Nanobody design against an Oceanospirillales helix-turn-helix regulator

The target is a helix-turn-helix transcriptional regulator from Oceanospirillales, or possibly one domain of it.

Target sequence: MQFSVFIQKHGDDEVAAMLGVKKRTVSSWRRMERAPTPEQAYNIIEKTQQVVDWQGIYQPYVTYRKRQKSKKQSMLTQHNTQQTTNKH

The binder is a 115-residue nanobody, numbered sequentially along its chain rather than by an antibody scheme.

Starting design: EVQLVESGGGLVQAGESLRLSCAASGSLGIILYMGWYRQPPGKQREGVAAIYADGDTQYAESVKGRFAISKANAKNTVYLQMNSLRPEDTAVYYCKVLTPYASYWGQGTQVTVSS

Backbone model:
Amino acid sequence: MQFSVFIQKHGDDEVAAMLGVKKRTVSSWRRMERAPTPEQAYNIIEKTQQVVDWQGIYQPYVTYRKRQKSKKQSMLTQHNTQQTTNKH
Amino acid sequence: EVQLVESGGGLVQAGESLRLSCAASGSLGIILYMGWYRQPPGKQREGVAAIYADGDTQYAESVKGRFAISKANAKNTVYLQMNSLRPEDTAVYYCKVLTPYASYWGQGTQVTVSS
């Protein structure tokens, strides 16, 4: 199971209590602002009985970061094109 | 279908003990934790105790040293031993089971502690 899906199903408060972390930490993971540290990932895997594993924690984060990089590159290309057009 | 059946509530005097039981039945799959919540009269529901699949336990500060949570894994049953009961422990006590996909709640059992 993806960790973000686990958080969405149970809510930030429930997951924070389960993992012994602050609610803000859980919300930052859900929003892909930060990834768990390796020690935090061990705790997630253990507390979820391996239903959320290493891949479920990090694969969605890597996919998200790739998407954001591609979106930023597309926006830079659009701005450069618009800027050239406007020199008329 | 998942069902939680609570038992062991009742009326006792301050300083006495009660033992609550909660038996979970149905297709639960993996259980991440089992626990107890309570709702005192006119107050919000609050956590009391939890026991995780790895055996870790958590207690509300107000019940530490007086209450003990345990489980019988083969029966999907959680117990709450409540010792040295106080009038402020008066509440409806609810069993909760957390799975990876959902949480389940019992109907509640009344515990009343008279002075």

The target's site comprises Phe6, Lys9, His10, Asp13, Glu14, Ala17, Met18, Lys47 and Thr48 in helices, and Met1, Gln49 and Val51 in loops. Every structure and binding effect described here is computed, not measured. Each candidate is made from the best design so far and compared with it.

The first candidate combines I30R in the binder's CDR1 with Y101Q and A102N in CDR3. Ile30 rests against the target's Gln49, Tyr101 lies against its Met1 and Lys9, and Ala102 grazes its His10. The candidate ranks far worse. The model cannot place it reliably, and no single edit can be blamed.

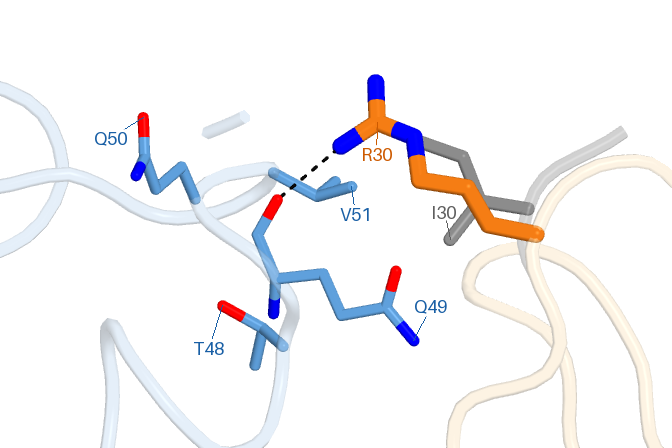
I30R near Thr48, Gln49, Gln50 and Val51, with the old side chain in gray, the new one in orange and target residues in blue. Here and below, any dashes link polar atoms that lie close in one sampled model; the text counts only contacts that most of the models share.

I30R alone exchanges the branched hydrocarbon beside the target's Gln49 for a long, positively charged side chain. This candidate is less likely to bind, by the model. Arg30 hydrogen-bonds to the backbone of Gln49 and lies against Gln49 and Val51, so the contacts do not explain the decline.

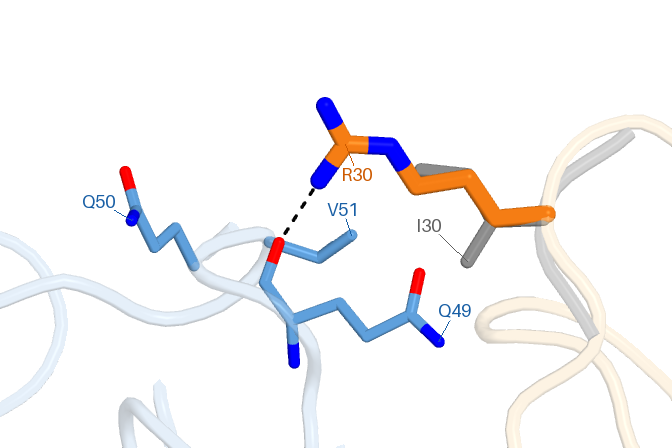
I30R beside the target's Gln49, Gln50 and Val51.

Next, I30R and Y101Q are joined by T99E, at a CDR3 threonine whose backbone hydrogen-bonds to the target's His10. The combination ranks worse. Glu99 keeps that bond, Arg30 stays against Gln49, and Gln101 hydrogen-bonds to the target's Lys9. Elsewhere, the binder's Tyr33 loses both its hydrogen bond and its packing with the target's Glu14, which may contribute.

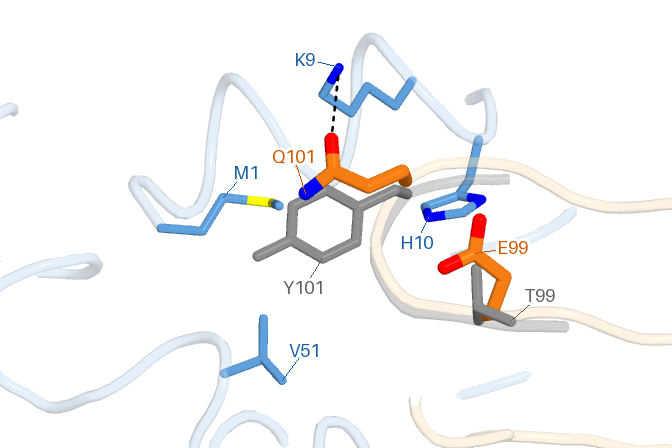
Y101Q and T99E with the target's Met1, Lys9, His10 and Val51.

By itself, Y101Q replaces the ring lying against the target's Met1 and Lys9 with a flexible amide. Predicted binding is about the same. Gln101 hydrogen-bonds to Lys9, plausibly making up for the lost packing. The starting design remains the best design so far.

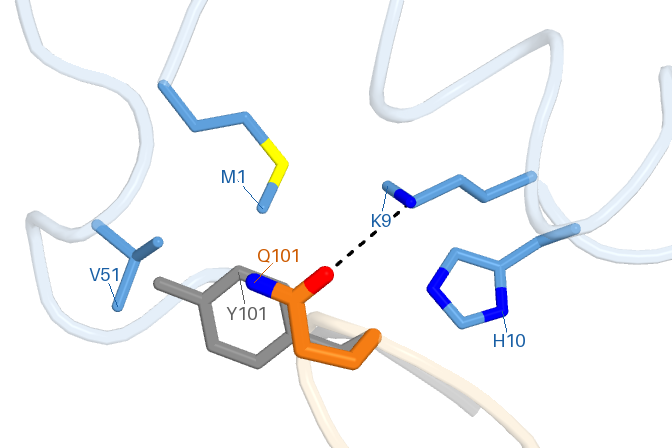
Y101Q near the target's Met1, Lys9, His10 and Val51.

Another candidate combines I30R and Y101Q with L98G, which removes a CDR3 side chain resting on the target's His10 and Glu14. It is expected to be a stronger binder, and all three edits are carried forward. Arg30 hydrogen-bonds to the backbone of Gln49, the backbone of Gln101 bonds to Lys9, and Gly98 only brushes His10.

The binder's Tyr33 now lies against His10 and hydrogen-bonds to it instead of Glu14. Its Leu32 trades the target's Thr48 for Val51, and its Asp54 is no longer close to the like charge of the target's Glu46. Removing the leucine may give Tyr33 room, but L98G is not tested alone, so the credit belongs to the combination.

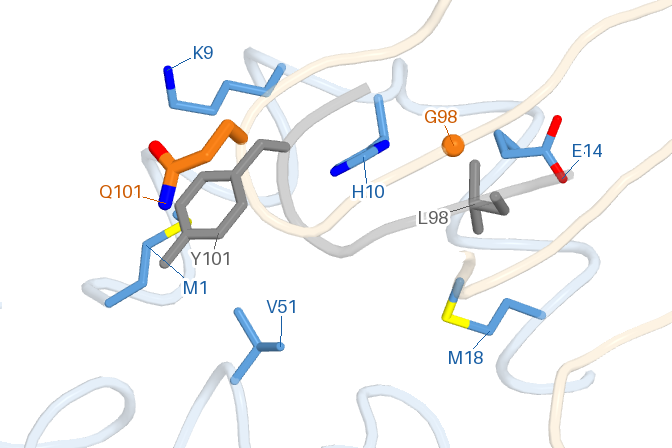
Y101Q and L98G among the target's Met1, Lys9, His10, Glu14, Met18 and Val51.

R30L, Y33R and S103R change three hydrogen-bonding residues together. Arg30 bonds to the target's backbone at Gln49, and Ser103 in CDR3 does so at Lys9. Tyr33 in CDR1 bonds to His10 while lying across His10, Glu14 and Met18. The result ranks far worse, and its position on the target is uncertain. Losing the ring or adding bulky positive side chains could each be responsible.

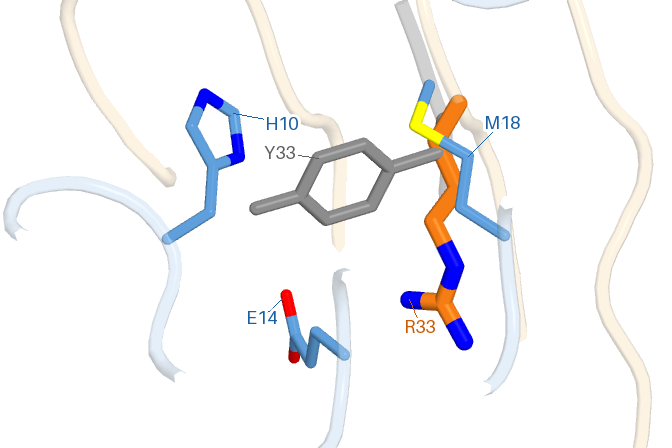
Y33R with the target's His10, Glu14 and Met18.

L32I alters the CDR1 leucine that nestles against the target's Phe6, Gln49 and Val51. By the model, this candidate is much less likely to bind. Ile32 retains only the contact with Phe6. Isoleucine is just as hydrophobic but branches closer to the backbone, so this patch probably selects for shape as well.

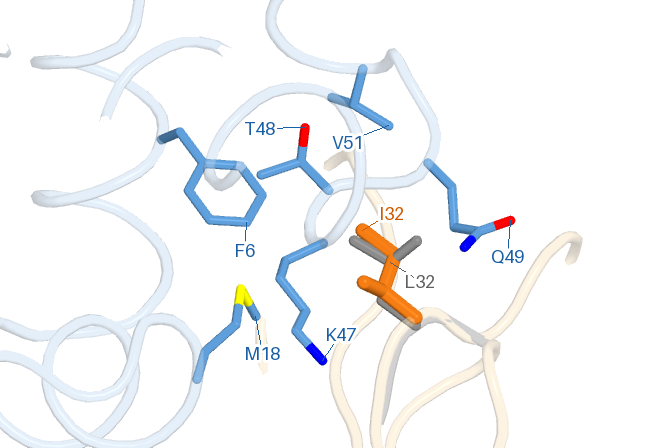
L32I among the target's Phe6, Met18, Lys47, Thr48, Gln49 and Val51.

The next candidate carries Y52F, G98L and A102G. Tyr52 in CDR2 rests on the target's Met18 and hydrogen-bonds to its backbone, while Gly98 and Ala102 only skim His10. A much weaker binder is expected, and no dependable complex emerges. The missing hydroxyl, renewed bulk at 98 and a more flexible CDR3 are all possible causes that cannot be separated here.

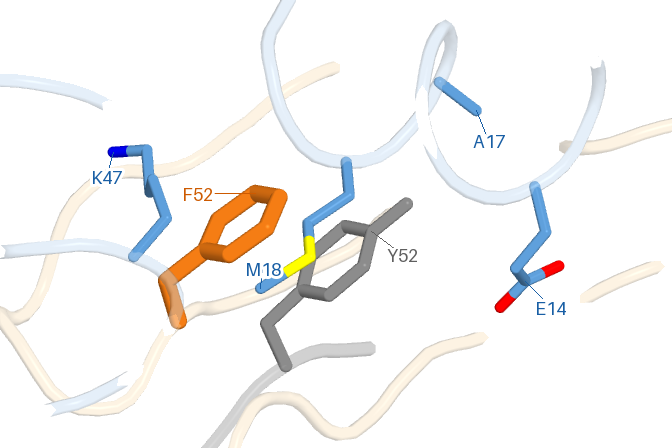
Y52F near the target's Glu14, Ala17, Met18 and Lys47.

A102N alone puts a small amide where alanine grazes the target's His10. The candidate ranks better and becomes the best design so far. Asn102 has only glancing contact with Lys9 and His10, but the binder's Ser103 now rests against His10, while its Leu32 and Ala53 lose their packing with Gln49. The benefit may be indirect, through the set of CDR3. The same edit was in the poorly ranked first candidate, so a combination can conceal a useful change.

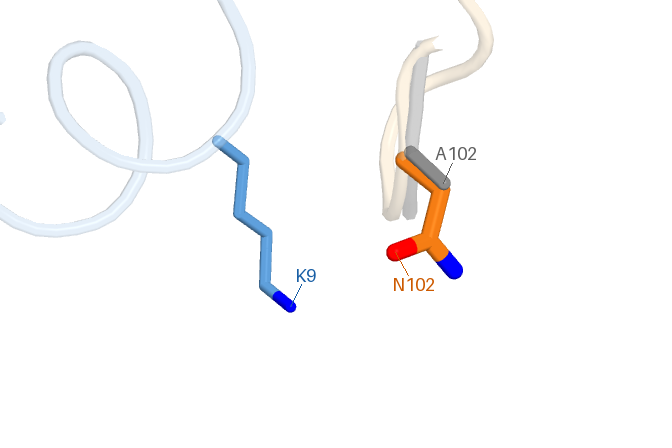
A102N beside the target's Lys9.

T99E, now alone, adds a negative charge to the residue whose backbone bonds to the target's His10. The ranking is essentially unchanged, and the edit is not kept. Glu99 preserves the bond, while the binder's Leu32 and Ala53 regain Gln49 and its Ser103 loses its packing with His10. A contact made through the backbone probably explains why either side chain serves.

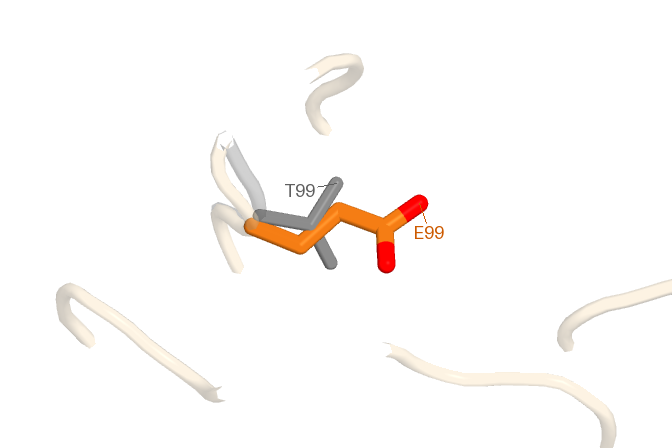
T99E, with no target residue close enough to be drawn.

R30Q, L32H and N102I come together. Arg30 bonds to the backbone of the target's Gln49, Leu32 sits against Phe6 and Val51, and Asn102 lightly touches Lys9 and His10. This candidate is far less likely to bind, by the model, which finds no trustworthy placement. A polar ring on the hydrophobic patch is a reasonable suspect given L32I, although the other edits may contribute.

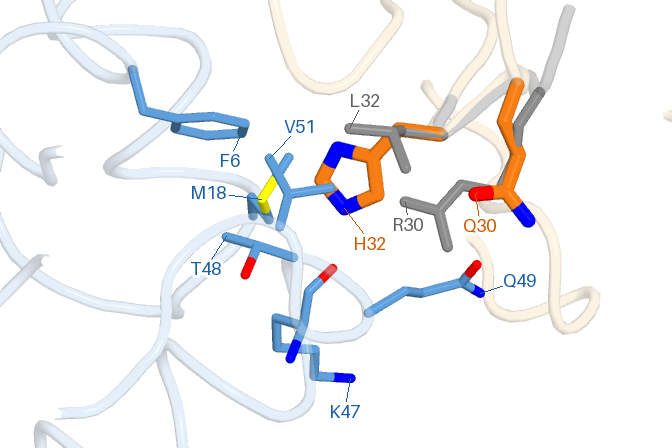
L32H and R30Q laid onto the earlier design's pose, near the target's Phe6, Met18, Lys47, Thr48, Gln49 and Val51.

Y52N shortens the CDR2 residue that both covers the target's Met18 and bonds to its backbone. It ranks far worse. Asn52 keeps the hydrogen bond but loses the packing, suggesting that the ring's cover of the methionine matters. Other contacts shift too: the binder's Leu32 leaves Val51 for Thr48 and Gln49, its Gln58 settles against Ala17, and its Ser103 no longer rests on His10.

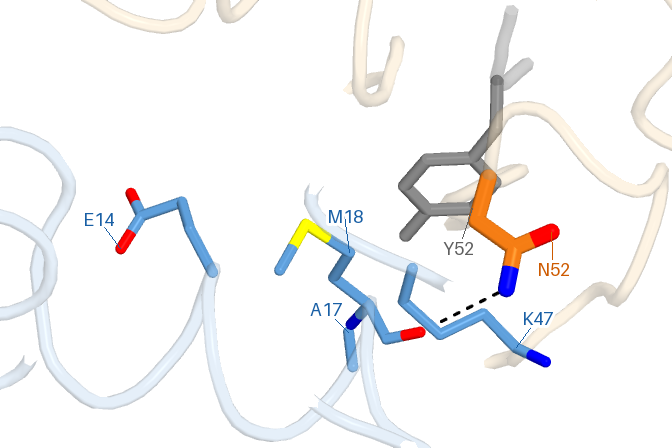
Y52N with the target's Glu14, Ala17, Met18 and Lys47.

S103D introduces a carboxylate where serine lies against the target's His10 and hydrogen-bonds to the backbone of Lys9. The model expects a much weaker binder and cannot settle on a complex. An acid near lysine might look attractive, but the serine's partner is the backbone. Aspartate cannot donate a hydrogen bond as a hydroxyl can, and may face a backbone carbonyl unfavorably.

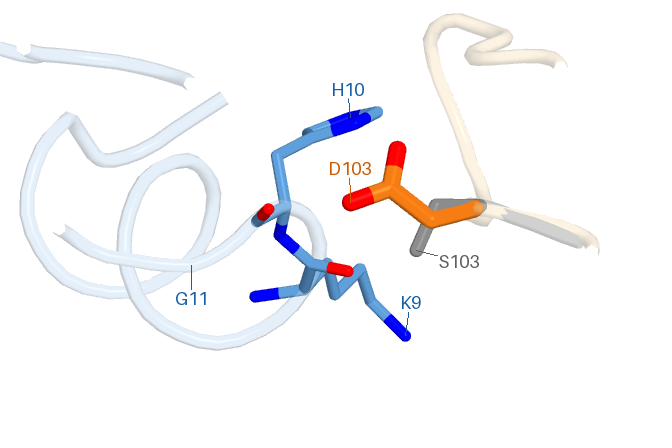
S103D laid onto the earlier design's pose, beside the target's Lys9, His10 and Gly11.

Y33N puts a short amide in place of the tyrosine that spans the target's His10, Glu14 and Met18 and bonds to His10. The ranking falls steeply, with no reliable binding arrangement. Asparagine can form hydrogen bonds, but probably lacks the reach and flat surface to bridge these residues.

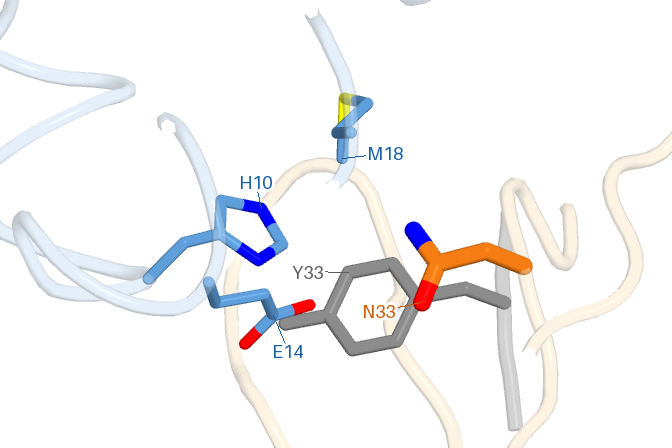
Y33N near the target's His10, Glu14 and Met18.

Q101Y restores the original tyrosine where the backbone of Gln101 bonds to the target's Lys9. This candidate is expected to be a weaker binder. Tyr101 lies against Met1, and the bond to Lys9 is gone. Since the two residues ranked alike in the starting design, glutamine's advantage seems to depend on the surrounding edits.

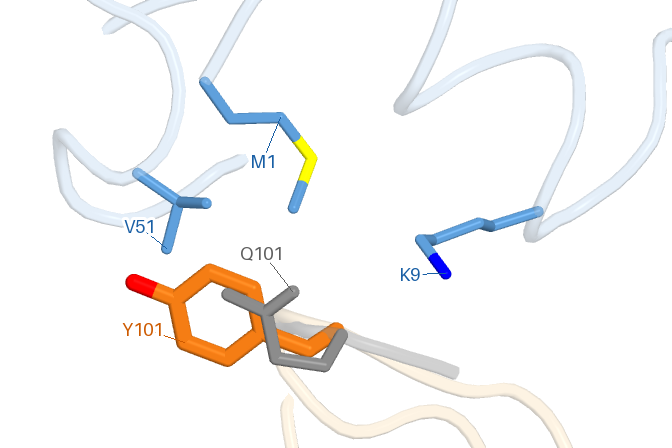
Q101Y with the target's Met1, Lys9 and Val51.

Y33F removes just the hydroxyl from the residue that bonds to the target's His10 and lies across His10, Glu14 and Met18. Binding becomes far less likely, by the model, and the nanobody cannot be placed with confidence. Together with Y33N, this suggests that the position needs both the ring and the hydrogen-bonding group at its tip.

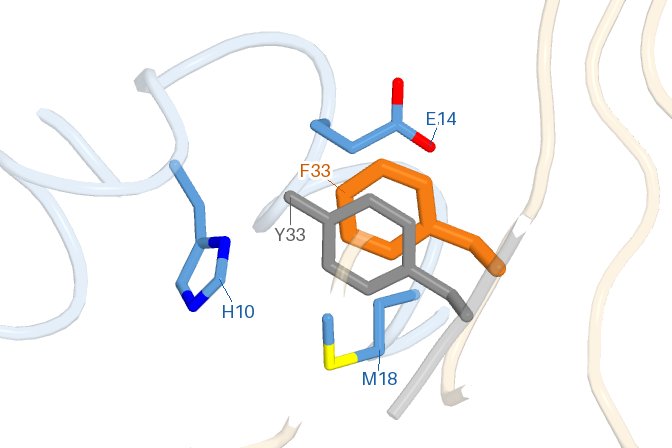
Y33F beside the target's His10, Glu14 and Met18.

Q58A trims a CDR2 glutamine that hydrogen-bonds to the backbone of the target's Ala17. It ranks far worse, yielding no credible complex. A methyl group cannot make that bond, though without a structure to trust, the cause is uncertain.

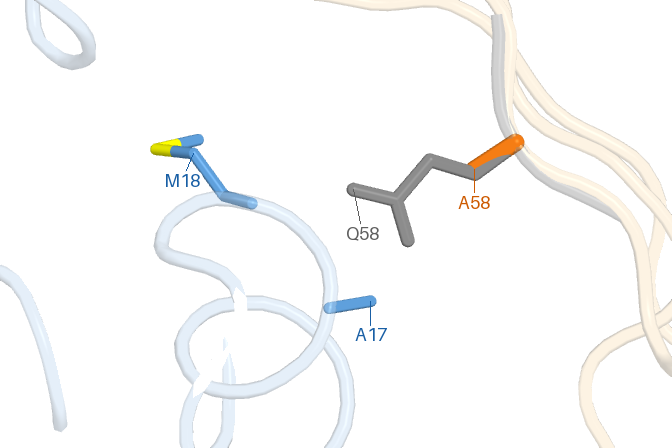
Q58A laid onto the earlier design's pose, near the target's Ala17 and Met18.

Q58S replaces the same glutamine, bonded to the backbone of Ala17, with a small hydroxyl-bearing residue. The candidate is more likely to bind, by the model, and is the new best design so far. Ser58 only grazes Ala17, and the binder's Leu32 regains its packing with Gln49. Serine gives up the hydrogen bond too, so that loss alone cannot explain the alanine result. A polar group may suit this spot, but the contacts do not settle the reason.

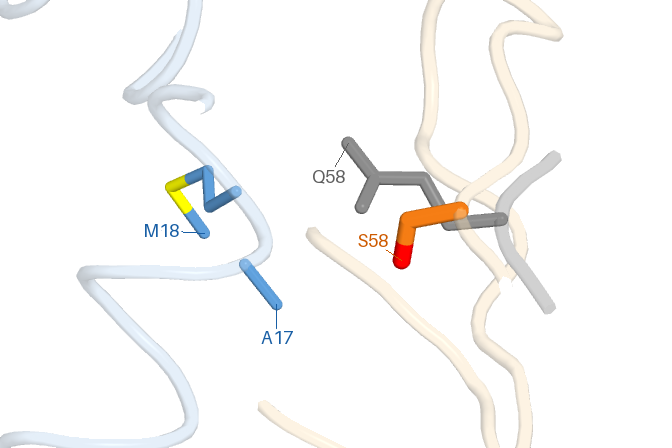
Q58S with the target's Ala17 and Met18.

R30Y, Y33E and A50V make up another candidate. Arg30 by now only brushes the target's Gln49 and Val51, Tyr33 still bonds to His10 and covers His10, Glu14 and Met18, and Ala50 in CDR2 skims Glu14. A far weaker binder is expected, with no convincing placement. Losing Tyr33 and putting an acid near Glu14 is a likely cause, although the edits are not separated.

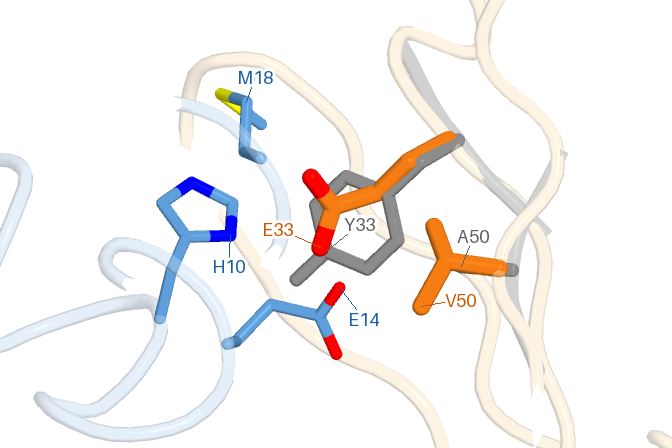
Y33E and A50V laid onto the earlier design's pose, near the target's His10, Glu14 and Met18.

The best design overall is the Q58S candidate, which carries I30R, Q58S, L98G, Y101Q and A102N. It ranks far better than the start, and the model is confident of its interface.

Final design: EVQLVESGGGLVQAGESLRLSCAASGSLGRILYMGWYRQPPGKQREGVAAIYADGDTSYAESVKGRFAISKANAKNTVYLQMNSLRPEDTAVYYCKVGTPQNSYWGQGTQVTVSS

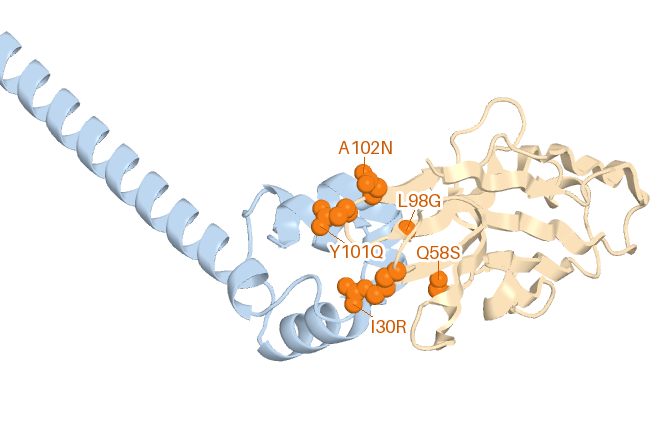
The whole final complex, with the target in pale blue, the binder in pale orange and the side chains that differ from the start as orange spheres.

Against this target, the predictions favor a binder built on three closely fitted side chains. Tyr33 spans the target's His10, Glu14 and Met18 and bonds to His10. Tyr52 covers Met18 and bonds to its backbone. Leu32 fits against Phe6, Gln49 and Val51. Around them, the binder's Asp54 and Asp56 form salt bridges with the target's Lys47, its Lys96 pairs with Glu14, and its framework Tyr37 meets Asp13 and Glu14. Its Ala53 and Pro100 rest on Gln49 and Val51 respectively. These supporting positions are never edited, so their importance is inferred from structure alone.

In CDR3, the predictions favor Gln101, Asn102 and Ser103 beside the target's Lys9 and His10, with glycine at 98 as part of the combination that includes Arg30. Position 99 contributes through its backbone and accepts threonine or glutamate. Position 58 does best with serine among the residues tried. The predictions argue against losing the ring or hydroxyl at 33, a short amide at 52, isoleucine at 32, aspartate at 103, alanine at 58 and a return to tyrosine at 101.